# Mutating a nanobody against a bacterial HMA domain protein

The target was an HMA (heavy-metal-associated) domain-containing protein from Betaproteobacteria, and the binder was a 119-residue nanobody, numbered here sequentially along its chain.

Target sequence: MEQIEFKVAGMTCGACVARVTRTLLSIPGVRNAEVDLARGMARAQVDDIAAVQPALLQALAAAGYPSEPLTGSAVSVEGTQGAAPGGSSSDPRANRGGCCCGH

Starting nanobody: QVQLQESGGGLVQAGGSLRLSCAASGTIGRVIESGWYRQAPGKQREWVAGINDDGGTDYADFVKGRFTISRDNAKNTVFLQMNSLKPEDTAVYYCNRLIESGPPYVVPWGKGTQVTVSS

Predicted complex (target, then binder):
């Protein structure tokens, strides 16, 4: 059993945590997950880091939470980090029920 | 720490119904969402249904219209009513909770209950 720690952009409330968690738990090879909302970080318990990490990062980005491993790698996806001006799908103008708690 | 216990599984004929229960006990933090997942032998675990802390529900496409998630907050119990069961629904069903237990949110799981649907 191995673990991946990663930084998750865009988590602002409990609803964001729920969405990130469901995304992680639906990925093949992920056994369980923990999320630290205050630090913007998550940890996944996985069968094999090399097999799981690409799918994990891709799925989180597709859900609107671009993420990077805590091994110091650069973020492979730009424009949706937790800063508000990024033009992400959590844009307040979209007014959808994403993880934006400010509407 | 929280402990989850599923019950209500069993053998049922296609077209039949079962009601699964997931009772939580122990020290329970703030529950953000409760969920049901399933895993058939040799297959990936898949999400089935969820209910969030304000009562909103959501379902996977393959069970919409047949399954209903609900809860009894007084008993810390979440239910999955499964109607019109098909052999494809055969799996071990697991419940979980998403819990704010301090700085981290954590996901305790139950041990699972077997559901078998015969043709």
């Amino acid at each position: 059993m191995e673990q991946i720690e990663f930084k998750v952009a865009g988590m602002t409330c409990g609803a964001c945590v729920a969405r990130v968690t469901r995304t992680l738990l639906s990925i093949p090879g992920v056994r369980n997950a923990e999320v630290d909302l205050a630090r913007g970080m998550a940890r996944a318990q996985v069968d094999d880091i090399a097999a799981v990490q690409p799918a994990l990062l891709q799925a989180l980005a597709a859900a609107g939470y671009p993420s990077e491993p805590l091994t110091g790698s650069a973020v492979s996806v730009e424009g949706t980090q937790g800063a508000a001006p990024g033009g992400s799908s959590s844009d307040p103008r979209a007014n959808r029920g994403g993880c934006c708690c400010g509407h | 720490q929280v402990q989850l216990q599923e019950s209500g599984g069993g053998l049922v004929q296609a077209g039949g119904s079962l009601r699964l229960s997931c009772a939580a006990s122990g020290t329970i933090g703030r529950v953000i969402e409760s969920g049901w997942y399933r895993q058939a032998p040799g297959k990936q675990r898949e999400w089935v249904a969820g209910i969030n802390d304000d009562g909103g529900t959501d379902y996977a496409d393959f069970v919409k219209g047949r399954f209903t998630i609900s809860r009894d907050n007084a008993k810390n119990t979440v239910f999955l009513q499964m109607n019109s069961l098909k052999p494809e629904d055969t799996a071990v069903y697991y419940c979980n909770r998403l819990i704010e237990s301090g700085p981290p949110y954590v996901v305790p799981w139950g041990k699972g209950t077997q559901v078998t649907v015969s043709s």

The starting design lay against a target helix and the strand beside it. In CDR3, L98 covered the helix, while Y105 and V107 made backbone hydrogen bonds along the strand. Framework residues Y37 and W109 packed on target L25, and R45 hydrogen-bonded to the backbone of target L25, V30 and R31. CDR1 touched target G14 and A18, and D58 in CDR2 formed a salt bridge with target R22.

All structures and binding effects here are computed estimates that only experiments could confirm. Each design was built on, and compared with, the best one so far, called the working design.

## Y105I and V107T

Y105 packed on target V17, V35 and L37 and shared a backbone hydrogen bond with V35. V107 packed on target L25 and hydrogen-bonded through its backbone to target N32. The predicted effect of Y105I with V107T was strongly unfavorable for binding. No reliable pose emerged, but losing the aromatic ring and making a neighboring side chain polar may have loosened CDR3.

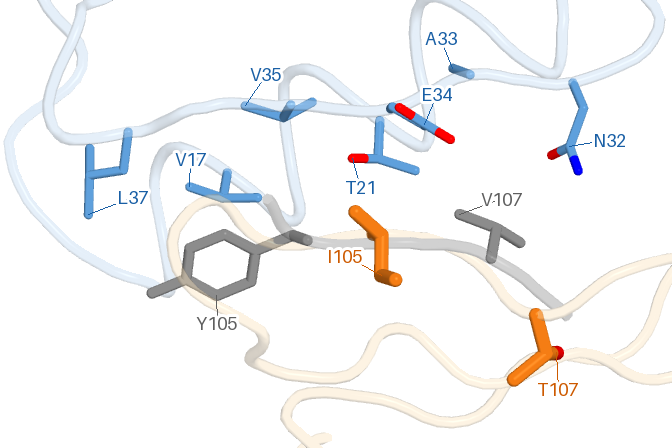
Y105I and V107T, laid onto the earlier pose near target V17, N32, V35 and L37, with old side chains gray, new ones orange and target residues blue. The close-ups each come from a single predicted structure, whose polar contacts are dashed; the text follows the consensus of the predictions, so the two can differ.

## L98N and Y105W

L98 rested on target V17, A18 and T21, and Y105 shared the V17 contact. The L98N/Y105W variant was judged likely to bind far less avidly than the working design. Its placement was uncertain. Asparagine's polar amide was plausibly a poor match for this largely nonpolar helix face, though its effect could not be separated from the tryptophan's.

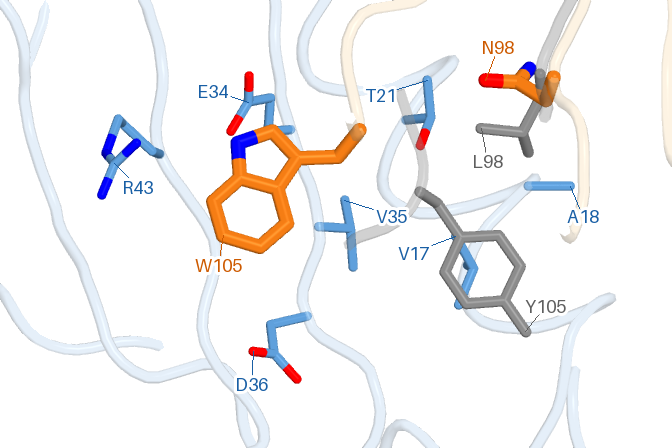
L98N and Y105W, laid onto the earlier pose near target V17, A18, T21 and V35.

## L98G and Y105W

The same helix-covering pair was mutated, this time with glycine replacing L98. Much weaker binding was computed for L98G with Y105W, and the complex could not be modelled with confidence. Glycine has no side chain, so it probably left target V17, A18 and T21 poorly covered.

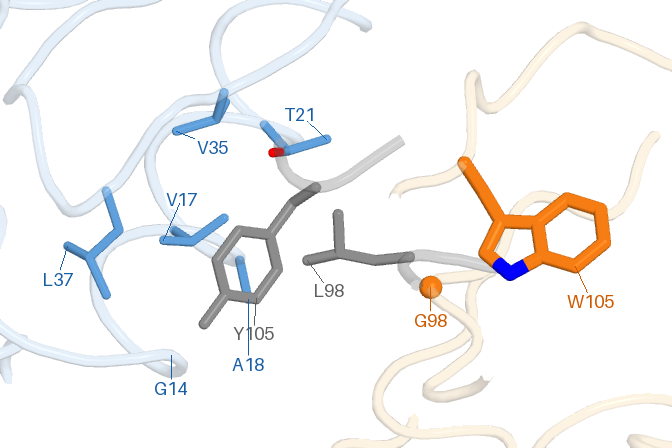
L98G and Y105W, laid onto the earlier pose near target V17, A18, T21 and L37.

## N52D and V107Y

N52 in CDR2 had no stable target contact, whereas V107 sat by target L25 and N32. According to the model, N52D with V107Y likely diminished binding greatly. No dependable pose was found. Tyrosine may have been too bulky where CDR3 met the strand, although the new charge in CDR2 could also have mattered.

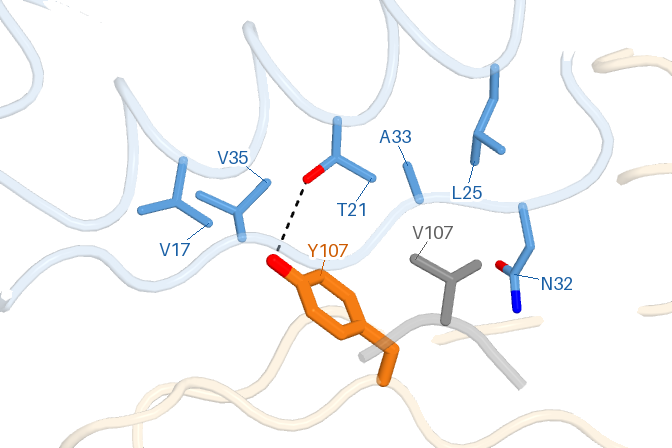
V107Y near target T21, L25, N32 and A33.

## D58E and V107L

D58 paired with target R22, and V107 touched target L25 and N32. Lengthening both, through D58E and V107L, was predicted to be highly unfavorable.

E58 formed salt bridges with target R19 and R22, and L107 packed on target T21 and L25. However, the backbone hydrogen bond to N32 disappeared, as did the packing of L98 on target T21 and V106 on target E34. Leucine may have nudged CDR3 out of place, costing more than the new contacts supplied.

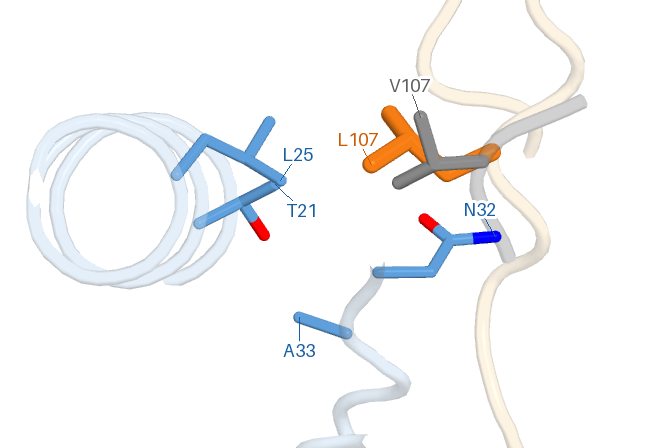
V107L near target T21, L25, N32 and A33.

## D54Y and P104I

D54 in CDR2 made no lasting contact, and P104 in CDR3 only grazed target V35 and D36. The D54Y/P104I variant was expected to bind more avidly, and it became the working design.

I104 packed on target D36, while Y54 stayed off the target. Isoleucine's branched side chain suits an extended backbone and may have fitted the strand better than proline, but neither mutation was tested alone.

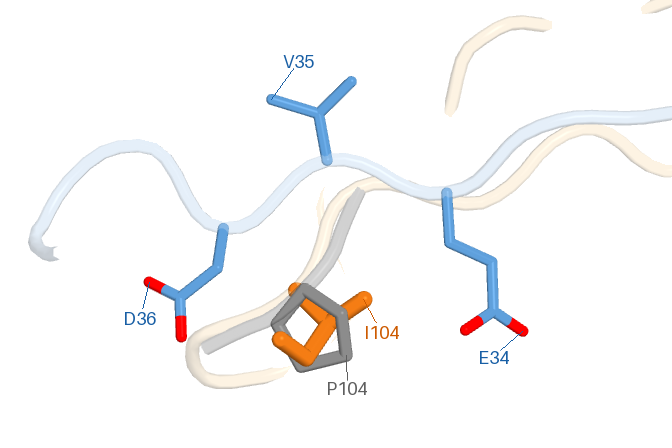
P104I beside target E34, V35 and D36.

## I32V and Y105W

I32 in CDR1 packed on target G14. Y105 now packed on target V17 and L37, still hydrogen-bonded to V35. The calculation gave weaker binding for I32V with Y105W.

W105 retained the hydrogen bond and packed on target V17, V35 and L37, so the larger ring could be accommodated. The shorter V32 scarcely reached G14. These modest contact changes did not establish which mutation was responsible.

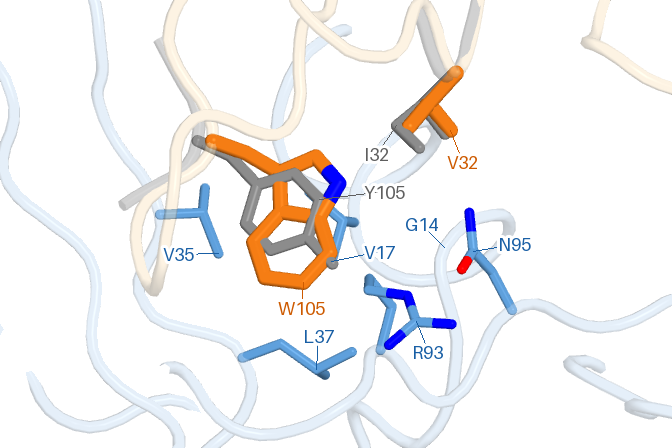
I32V and Y105W near target G14, V17, V35 and L37, with the old binder laid onto the new pose.

## N96I and I104F

N96 in CDR3 lightly brushed target L25, and I104 packed on target D36. The model indicated that N96I with I104F likely reduced binding sharply.

F104 packed on target D36 and R43, but I96 made no steady contact. Elsewhere, R45 lost its hydrogen bond to target R31, and L98 lost its packing on target T21. These distant losses suggested that the nanobody had shifted on the target.

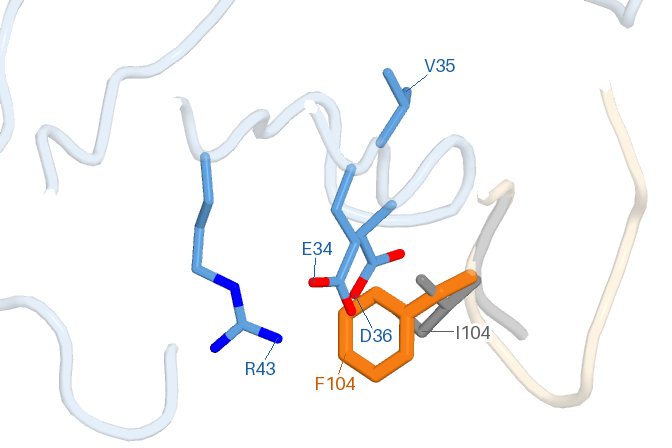
I104F near target E34, V35, D36 and R43.

## Y105W and V107M

Y105 and V107 held CDR3 along the strand at target V35 and N32. The computed effect of Y105W with V107M was very unfavorable, with no trustworthy pose. Since W105 had kept its contacts in an earlier design, suspicion fell on the long, flexible methionine, or on the combination.

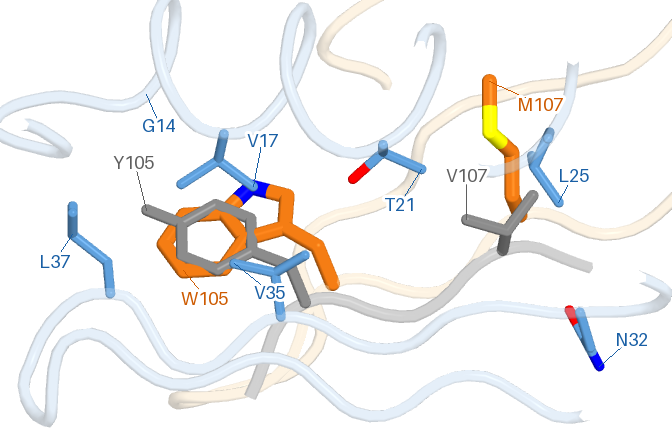
Y105W and V107M near target V17, T21, L25, N32 and V35.

## I32L and L98P

I32 touched target G14, and L98 covered target V17, A18 and T21. The I32L/L98P variant was predicted to bind far less avidly than the working design, and its position was unresolved. Proline lacks leucine's reach and restricts the backbone, so it could have both uncovered the helix and distorted CDR3.

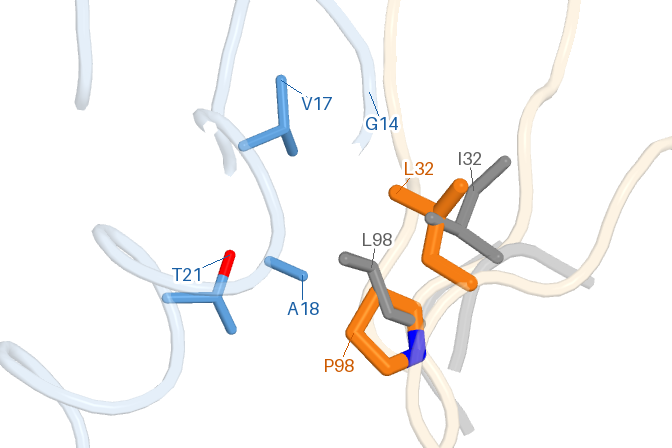
I32L and L98P near target G14, V17, A18 and T21.

## L98R and Y105K

L98 and Y105 both packed on the nonpolar patch around target V17. For L98R with Y105K, the computed binding was much weaker. The model settled on no convincing pose. Burying positive charges against this patch would be costly, particularly close to target R19 and R22.

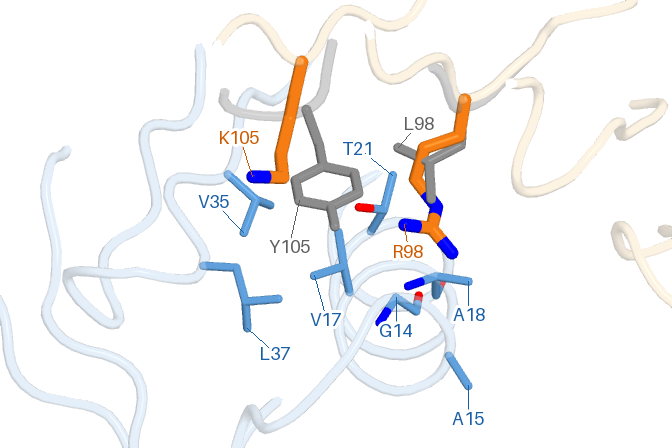
L98R and Y105K, laid onto the earlier pose near target V17, A18, T21, V35 and L37.

## D53E and D58E

In CDR2, D53 had no steady contact, and D58 paired with target R22. By the model's account, D53E with D58E likely enhanced binding, and both mutations entered the working design.

E58 reached target R19 as well as R22, while E53 remained off the target and V107 stopped packing on target L25. Glutamate's extra methylene may have helped it span the arginines, though D53E could have contributed indirectly. The result also pointed toward V107L as the problem in the earlier D58E design.

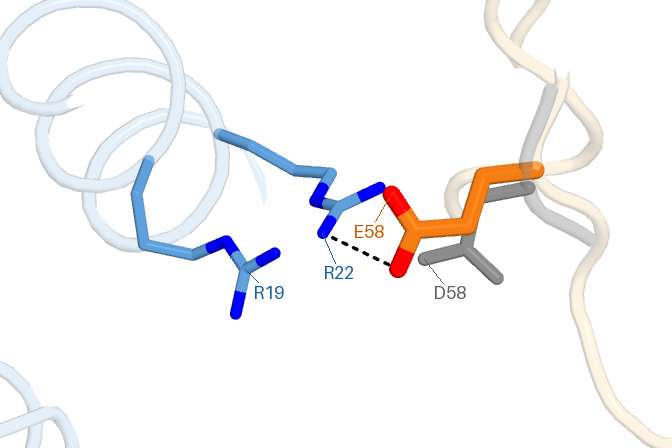
D58E beside target R19 and R22.

## I32V and Y105L

I32 packed on target G14, and Y105 on target V17, V35 and L37. The predicted effect of I32V with Y105L was heavily unfavorable.

L105 kept the backbone hydrogen bond to V35 but packed only on V17. V32 just skimmed target G14 and A18, and R45 lost its hydrogen bond to target R31. Leucine apparently could not span the helix and strand as an aromatic ring did.

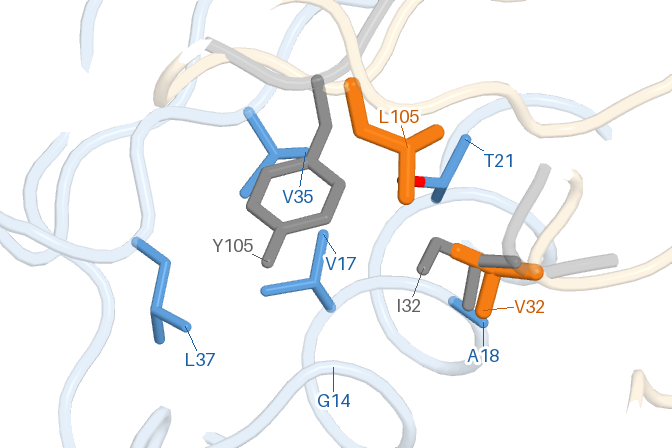
I32V and Y105L near target G14, V17, V35 and L37.

## E33S and Y54H

E33 in CDR1 packed on target A18, and Y54 had no stable contact. The E33S/Y54H variant was expected to bind about as well as the working design, which was retained. S33 hardly touched A18, and H54 made no steady contact, suggesting that neither original side chain was essential.

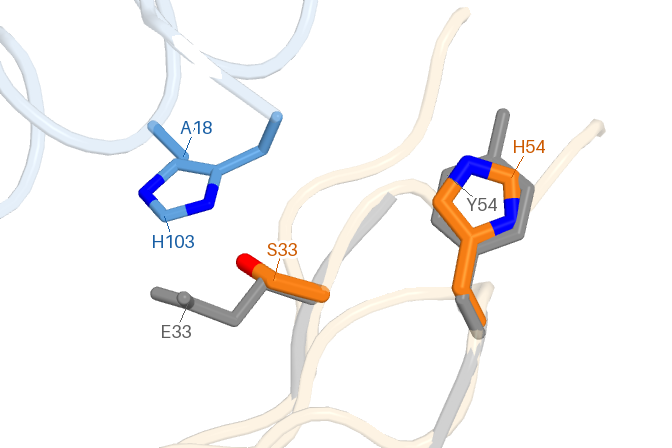
E33S and Y54H, shown with target A18 and H103.

## V31T and P103G

V31 in CDR1 made no persistent contact, and P103 in CDR3 lay lightly against target V35, D36 and L37. Tighter binding was computed for V31T with P103G, and both were carried forward.

G103 formed a backbone hydrogen bond with target L37. I104 gained packing on target E34, and Y105 on target G14, while T31 stayed off the target. Glycine has the backbone NH that proline lacks, and its flexibility may have let CDR3 settle closer. A contribution from V31T could not be excluded.

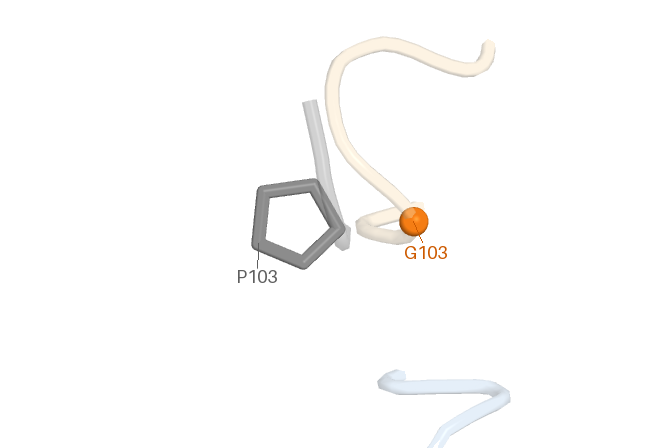
P103G, with no target residue close enough to be drawn.

## G29S and V106T

G29 in CDR1 had no steady contact, and V106 packed on target E34. The model suggested that G29S with V106T left binding essentially unchanged, and neither was kept. S29 remained off the target. T106 still packed on E34, probably because threonine resembles valine in shape and suits a polar neighbor.

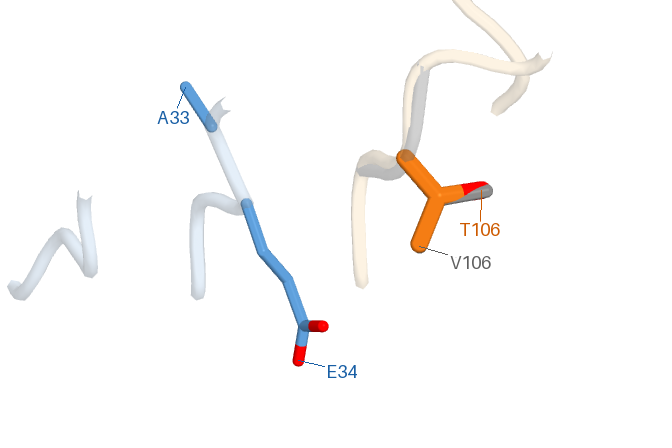
V106T beside target A33 and E34.

## I32V and E58D

I32 packed on target G14, and E58 bridged target R19 and R22. The predicted effect of I32V with E58D was roughly neutral, so the working design stood.

V32 maintained the G14 contact, and D58 paired with R22 alone. Unless the mutations offset each other, reaching R19 mattered little here, which cautioned against crediting the earlier gain to D58E alone.

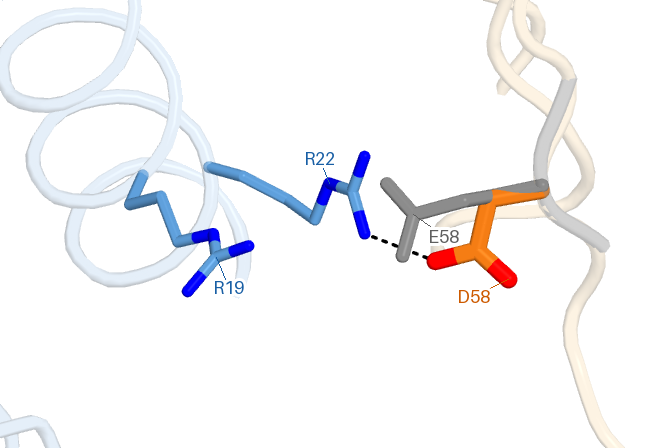
E58D beside target R19 and R22.

## What the predictions favor

The best design carried V31T, D53E, D54Y, D58E, P103G and P104I. It had a confidently modelled interface and was predicted to bind far better than the start.

Final nanobody: QVQLQESGGGLVQAGGSLRLSCAASGTIGRTIESGWYRQAPGKQREWVAGINEYGGTEYADFVKGRFTISRDNAKNTVFLQMNSLKPEDTAVYYCNRLIESGGIYVVPWGKGTQVTVSS

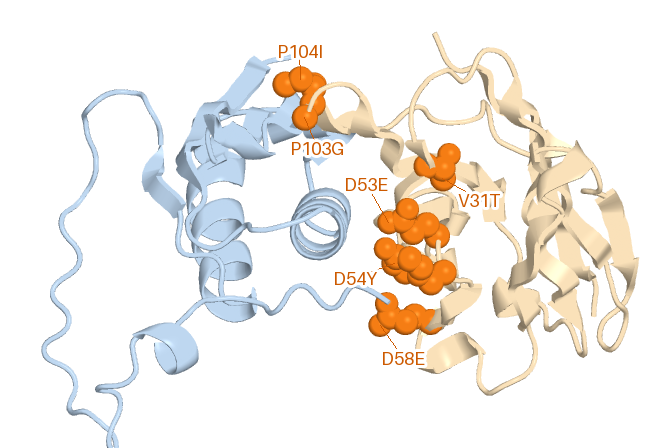
The final complex, with the target pale blue, the nanobody pale orange and side chains that differ from the start as orange spheres.

The predictions favor a CDR3 that follows the target strand, with backbone hydrogen bonds from G103, Y105 and V107 to target L37, V35 and N32. They favor glycine at nanobody position 103, isoleucine at 104, and nonpolar cover for the helix around target V17 from L98 and the ring of Y105. Position 58 suits either acidic residue, facing target R22. The unmutated framework supplied the rest: Y37 and W109 on target L25, W47 on target R22, Q44 on target P28, and R45 bonded to the target backbone.

Because mutations came in pairs, individual effects remain inferences. Smaller side chains appeared tolerable at nanobody positions 32 and 33, as did threonine at 106. The predictions argue against polar, charged, glycine or proline replacements for L98, against giving up the ring at 105, and against replacing the compact, nonpolar V107.